# Recognition of a UPF0434 protein by a helical minibinder

A proline, flanked by isoleucines in a largely hydrophobic loop, marks the binding site on the UPF0434 protein EOA29_00950 from Alphaproteobacteria. The designs examined against it are minibinders of 72 residues.

Target: MADGRDGRKATVDPKLLELLACPLTKGPLSWDPDRSELISRVAKLAYPVRDGIPIMLPSEARTISADDMLTPPPPRLSGPS

Starting binder: GKESITEEEIQEFLIMPSTARVEIRRKGLGDEYKDRLRRIFRRFIENVDSDVEGAEEAMDEMEDLLEEIERQ

All structures and effects on binding described here are computational predictions, not experimental measurements.

The proline at the site is target Pro54. It lies in the loop spanning Asp51 to Leu57, while Lys15, Leu16 and Leu19 form a helical patch. The binder meets these surfaces with helices 1 and 2. Every mutation is in the binder, and each variant is compared with the baseline, the best design so far.

Variant 1. With p.Ile10Trp/p.Val22Asn in helix 1, the modelled interaction gets much weaker. Trp10 still rests against target Leu19, but Asn22 only grazes target Glu60, which valine covered. Binder Gln11 loses its hydrogen bond to the target's Leu19 backbone, perhaps displaced by the bulky indole next door.

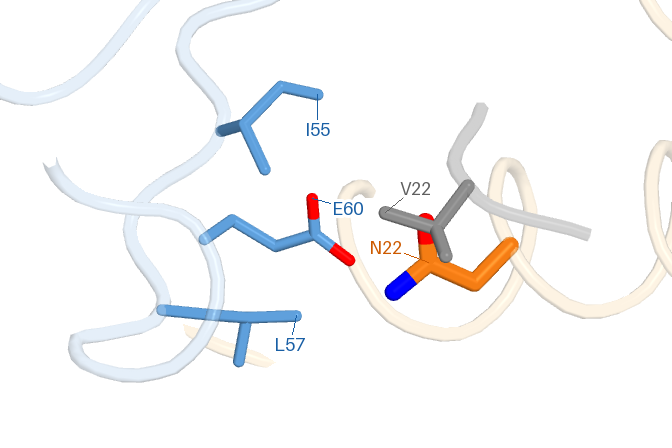
Binder p.Val22Asn near target Ile55, Leu57 and Glu60, with the old side chain gray, the new one orange and target residues blue. Dashes in these pictures mark polar contacts in a single prediction; the text goes by what most predictions agree on, which may be fewer bonds.

Variant 2. The pair p.Ile10Tyr/p.Glu46Gln is predicted to diminish binding. Tyr10 keeps the contact with target Leu19, and position 46, in helix 2, remains at the fringe of target Lys15. The contacts do not explain the loss.

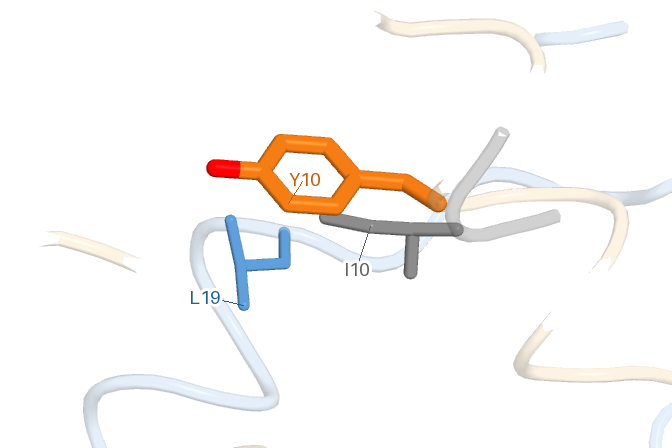
Binder p.Ile10Tyr beside target Leu19.

Variant 3. Introducing p.Ile10Ser/p.Gln11Glu is predicted to be harmful. Small Ser10 scarcely reaches target Leu19. Glu11 forms a salt bridge with target Lys26, but gives up glutamine's backbone hydrogen bond and its contact with target Ala21. The ion pair seems a poor exchange for that close fit.

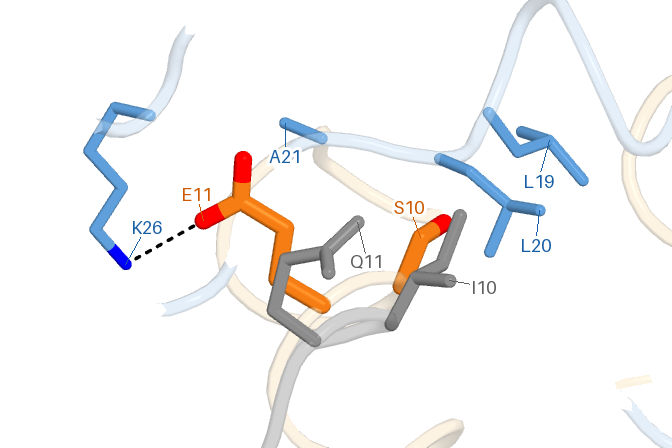
Binder p.Ile10Ser/p.Gln11Glu with target Leu19, Leu20, Ala21 and Lys26.

Variant 4. The combination p.Ser18Ile/p.Glu46Asp is predicted to diminish binding sharply, and no reliable complex emerges. In the baseline, Ser18 of helix 1 hydrogen-bonds to the backbone of target Pro54 and Met56. Isoleucine is larger and has no hydroxyl, making it a likelier cause than peripheral Asp46.

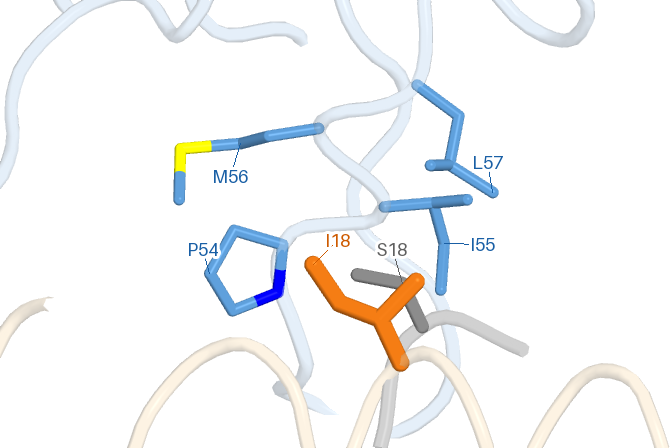
Binder p.Ser18Ile against target Pro54, Ile55, Met56 and Leu57.

Variant 5. Under p.Leu14Ala/p.Arg21Leu, both in helix 1, the modelled interaction gets weaker. Ala14 largely vacates leucine's place against target Leu20 and Met56. Leu21 still lies along the target loop but cannot form arginine's salt bridge with Asp51. Binder Arg25 and Lys34 pair with that aspartate instead, apparently without making up the loss.

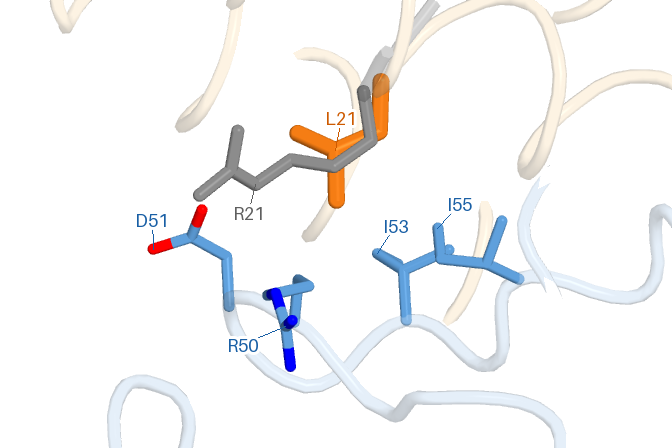
Binder p.Arg21Leu among target Arg50, Asp51, Ile53 and Ile55.

Variant 6. The helix 1 mutations p.Glu7Lys/p.Gln11Met are predicted to boost binding. Lys7 settles against target Leu19, which glutamate hardly reached. Met11 trades glutamine's hydrogen bond and Ala21 contact for packing with target Leu20, and binder Arg38 meets target Asp51. Better cover of the leucines plausibly explains the gain, and both mutations enter the baseline.

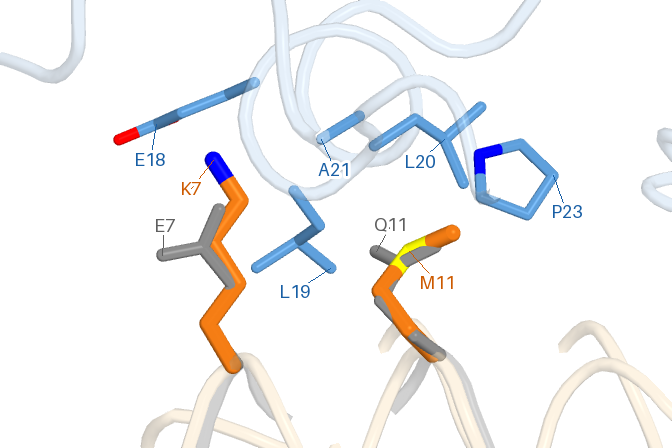
Binder p.Glu7Lys/p.Gln11Met with target Glu18, Leu19, Leu20, Ala21 and Pro23.

Variant 7. Next, p.Ile10Leu/p.Arg21Gln is predicted to be harmful. Leu10 improves on isoleucine's now marginal contact, reaching target Leu16 and Leu19. Neutral Gln21 stays against target Arg50 and Ile55 but loses the Asp51 salt bridge. As in variant 5, the missing charge is a likely cost.

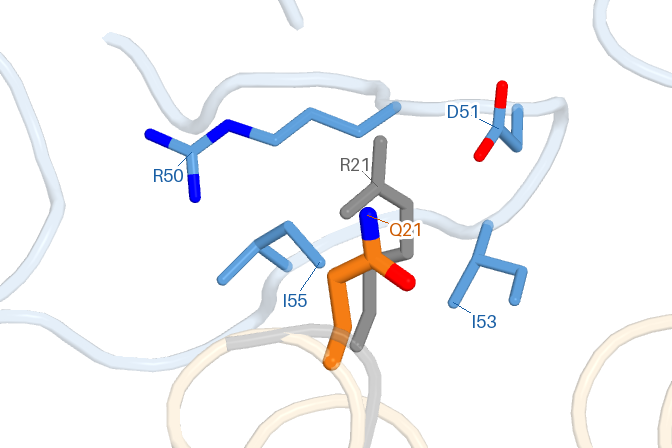
Binder p.Arg21Gln near target Arg50, Asp51, Ile53 and Ile55.

Variant 8. With p.Thr19Ser/p.Arg25Gln in helix 1, the modelled interaction gets weaker. Position 19 only brushes target Leu57 either way. Gln25 removes a positive charge near target Arg50, which might be expected to help, while binder Arg38 leaves target Asp51. The cause is unclear.

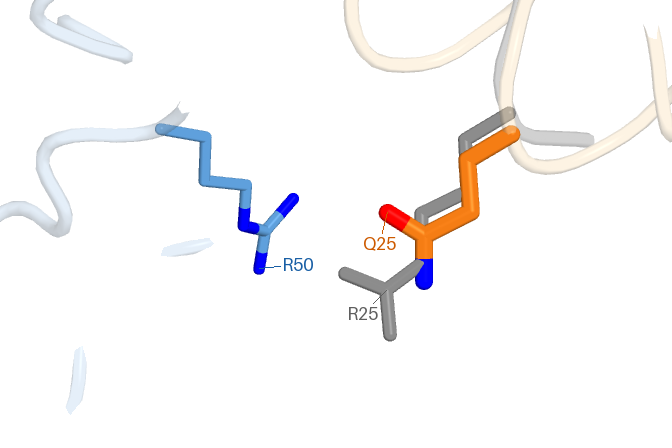
Binder p.Arg25Gln beside target Arg50.

Variant 9. The pair p.Val22Leu/p.Arg25Lys is predicted to diminish binding. Leu22 adds target Ile55 to valine's contact with Glu60, and Lys25 drifts clear of target Arg50. Neither change looks unfavorable, so the contacts leave this result unexplained.

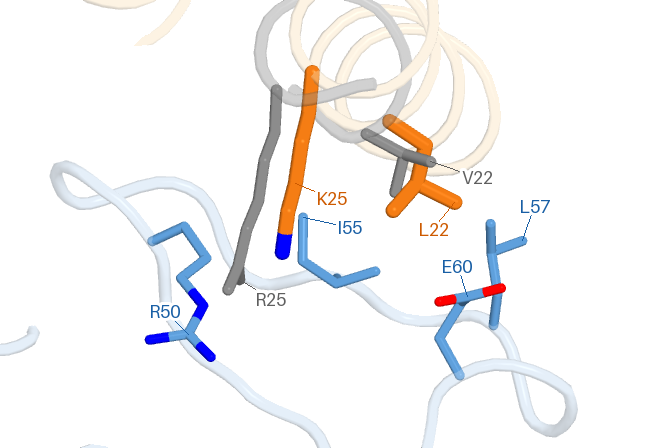
Binder p.Val22Leu/p.Arg25Lys with target Arg50, Ile55, Leu57 and Glu60.

Variant 10. Combining p.Lys7Ala/p.Phe41Met is predicted to be very harmful. Ala7 nearly loses target Leu19. In helix 2, Phe41 spans target Leu16, Ile53 and Pro54, whereas Met41 retains only Ile53. A broad ring probably joins the target's helix and loop better than a thin chain can, though both mutations remove packing.

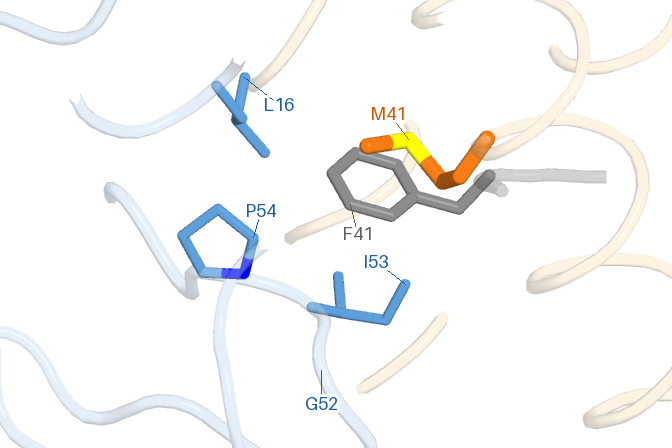
Binder p.Phe41Met among target Leu16, Gly52, Ile53 and Pro54.

Variant 11. For p.Pro17Phe/p.Lys34Asp, the modelled interaction gets much weaker, and the binder's placement becomes uncertain. Pro17 in helix 1 and Lys34 in helix 2 lie at the margins of target Ile53 and Asp51, respectively. Phenylalanine may crowd the loop, and aspartate may repel Asp51.

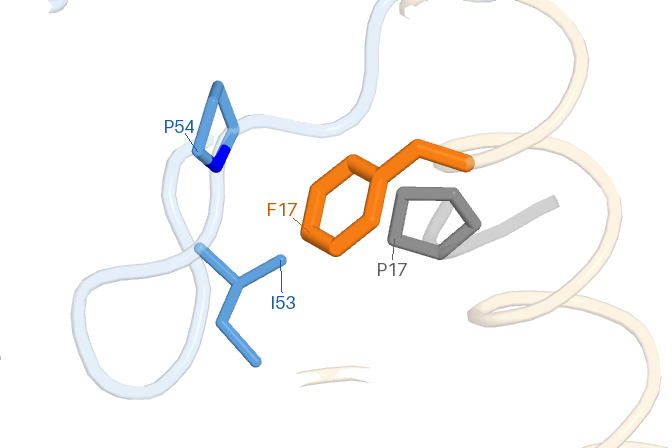
Binder p.Pro17Phe near target Ile53 and Pro54.

Variant 12. The mutations p.Phe41Gln/p.Glu46His are predicted to diminish binding greatly. Gln41 hydrogen-bonds to the backbone of target Gly52, and His46 to target Asp13. However, position 41 again loses Pro54, and binder Ile45 loses its backbone hydrogen bond to target Lys15. New polar contacts seem unable to replace the ring.

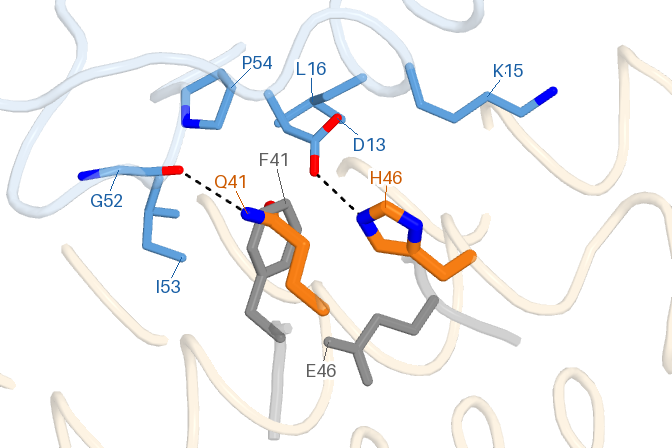
Binder p.Phe41Gln/p.Glu46His with target Asp13, Lys15, Leu16, Gly52, Ile53 and Pro54.

Variant 13. In helix 1, p.Leu14Lys/p.Ile15Arg is predicted to be very harmful, leaving no dependable model of the complex. Baseline Leu14 lies against target Leu20, while Ile15 has no stable partner. Burying a charge at position 14 is a plausible cause, although Arg15 may contribute.

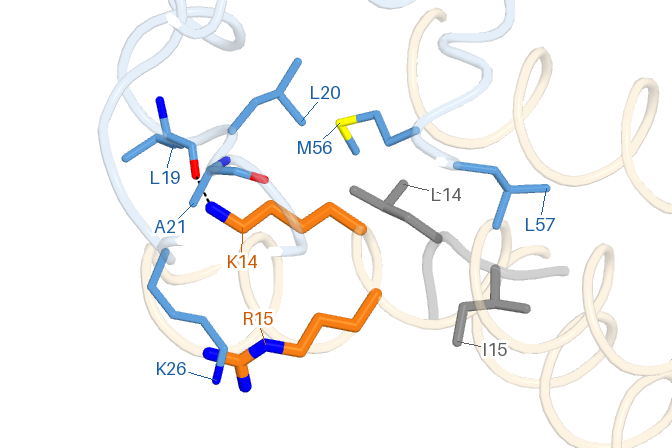
Binder p.Leu14Lys/p.Ile15Arg near target Leu19, Leu20, Ala21, Lys26, Met56 and Leu57.

Variant 14. With p.Lys7Thr/p.Glu46Asn, the modelled interaction gets far weaker. Thr7 loses target Leu19, and Asn46 loses a faint contact with target Lys15. Together with variant 10, this suggests that lysine's reach matters at position 7, though neither variant isolates it.

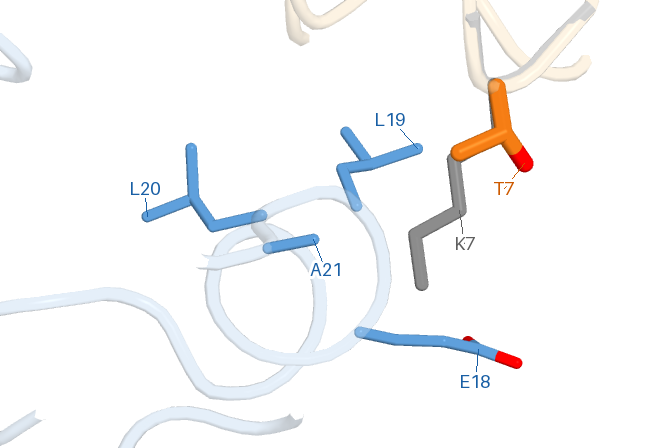
Binder p.Lys7Thr beside target Glu18, Leu19, Leu20 and Ala21.

Variant 15. The pair p.Ser18Phe/p.Thr19Trp is predicted to diminish binding severely, and the model finds no convincing arrangement. Phe18 cannot make serine's hydrogen bonds, and Trp19 replaces a small residue at the edge of target Leu57. The rings probably keep helix 1 from approaching the loop.

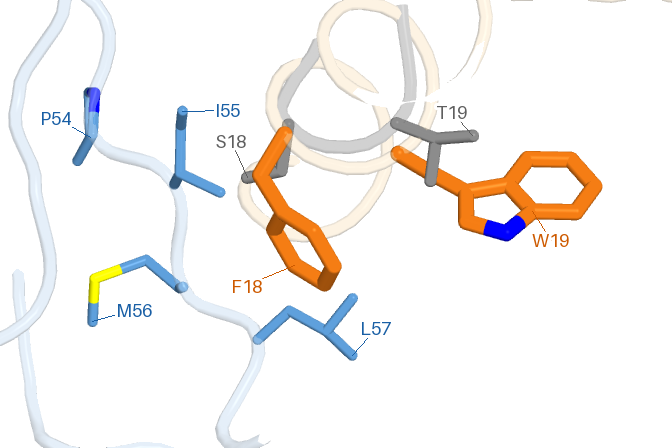
Binder p.Ser18Phe/p.Thr19Trp against target Pro54, Ile55, Met56 and Leu57.

Variant 16. The conservative pair p.Ser18Thr/p.Arg25Lys is predicted to be very harmful. Thr18 keeps the hydrogen bond to target Pro54 but loses that to Met56, while Lys25 stays near target Arg50. Binder Arg38 also leaves Asp51, and Ile45 loses its hydrogen bond. Since Lys25 accompanies a smaller loss in variant 9, threonine's extra methyl is the likelier problem.

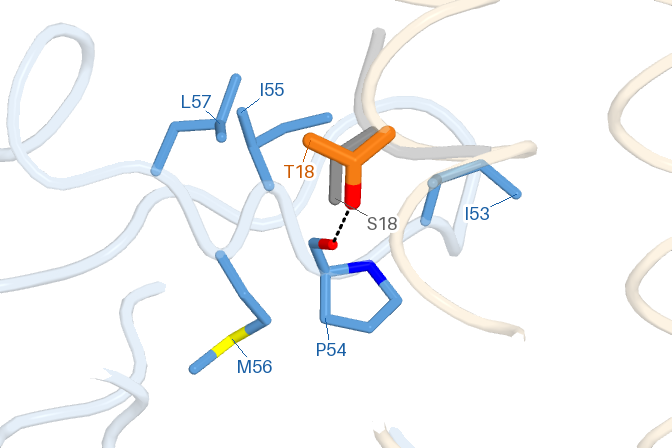
Binder p.Ser18Thr with target Ile53, Pro54, Ile55, Met56 and Leu57.

Variant 17. With p.Leu14Met/p.Pro17Ala, the modelled interaction gets stronger. Where leucine held only target Leu20, Met14 also reaches Pro54 and Met56, and binder Met11 gains Met56 too, although Arg38 leaves Asp51. Ala17, like proline, just skims target Ile53, but may make helix 1 more regular. Their shares cannot be separated, and both join the baseline.

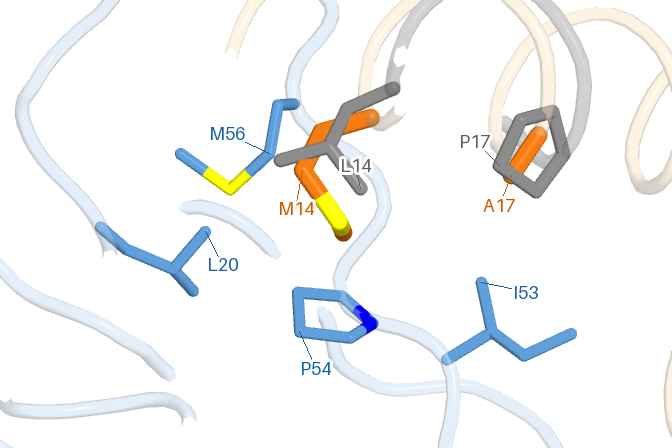
Binder p.Leu14Met/p.Pro17Ala among target Leu20, Ile53, Pro54 and Met56.

Variant 18. In helix 2, p.Asp31Pro/p.Glu46Asp is predicted to be harmless, leaving binding about the same. Position 31 has no lasting target contact before or after, and Asp46 gives up only a marginal one with Lys15. This supports Ile18 as the main cause in variant 4. The baseline is unchanged.

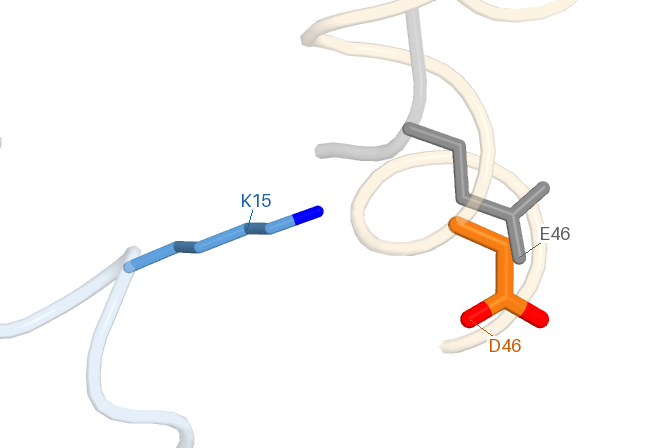
Binder p.Glu46Asp near target Lys15.

The best design overall is variant 17, carrying p.Glu7Lys/p.Gln11Met/p.Leu14Met/p.Pro17Ala. It is predicted to bind much more strongly than the starting design, with a confidently modelled interface.

Final binder: GKESITKEEIMEFMIMASTARVEIRRKGLGDEYKDRLRRIFRRFIENVDSDVEGAEEAMDEMEDLLEEIERQ

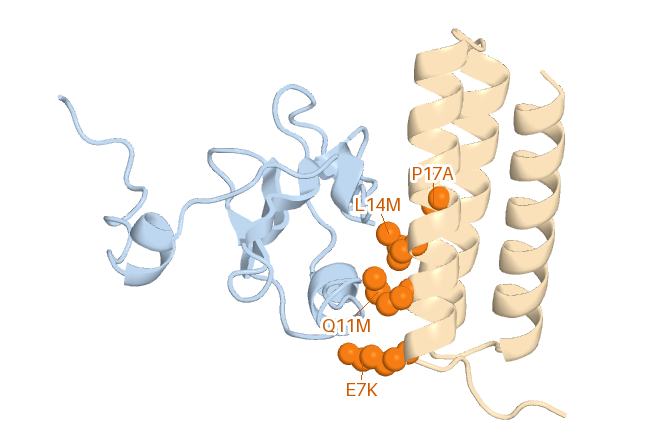
The whole final complex, with the target pale blue, the binder pale orange and side chains that differ from the start as orange spheres.

For this target, the predictions favor hydrophobic cover around a small polar anchor. The anchor is binder Ser18, hydrogen-bonded to the backbone of target Pro54 and Met56. Flexible methionines at binder positions 11 and 14 suit target Leu20 and Met56, while aromatic Phe41 spans Leu16, Ile53 and Pro54. Binder Ile10 covers target Leu19, and a long side chain such as Lys7 appears useful nearby, although its contact is not consistently seen. At the rim, binder Arg21 supplies a positive charge for target Asp51, joined by Arg38 in the final model, and binder Ile45 and Asp49 hold target Lys15.

The predictions disfavor anything larger than serine at position 18, bulk at 17, a small or charged residue at 14, and loss of the ring at 41 or the charge at 21. Because every variant pairs mutations, these preferences remain inferences.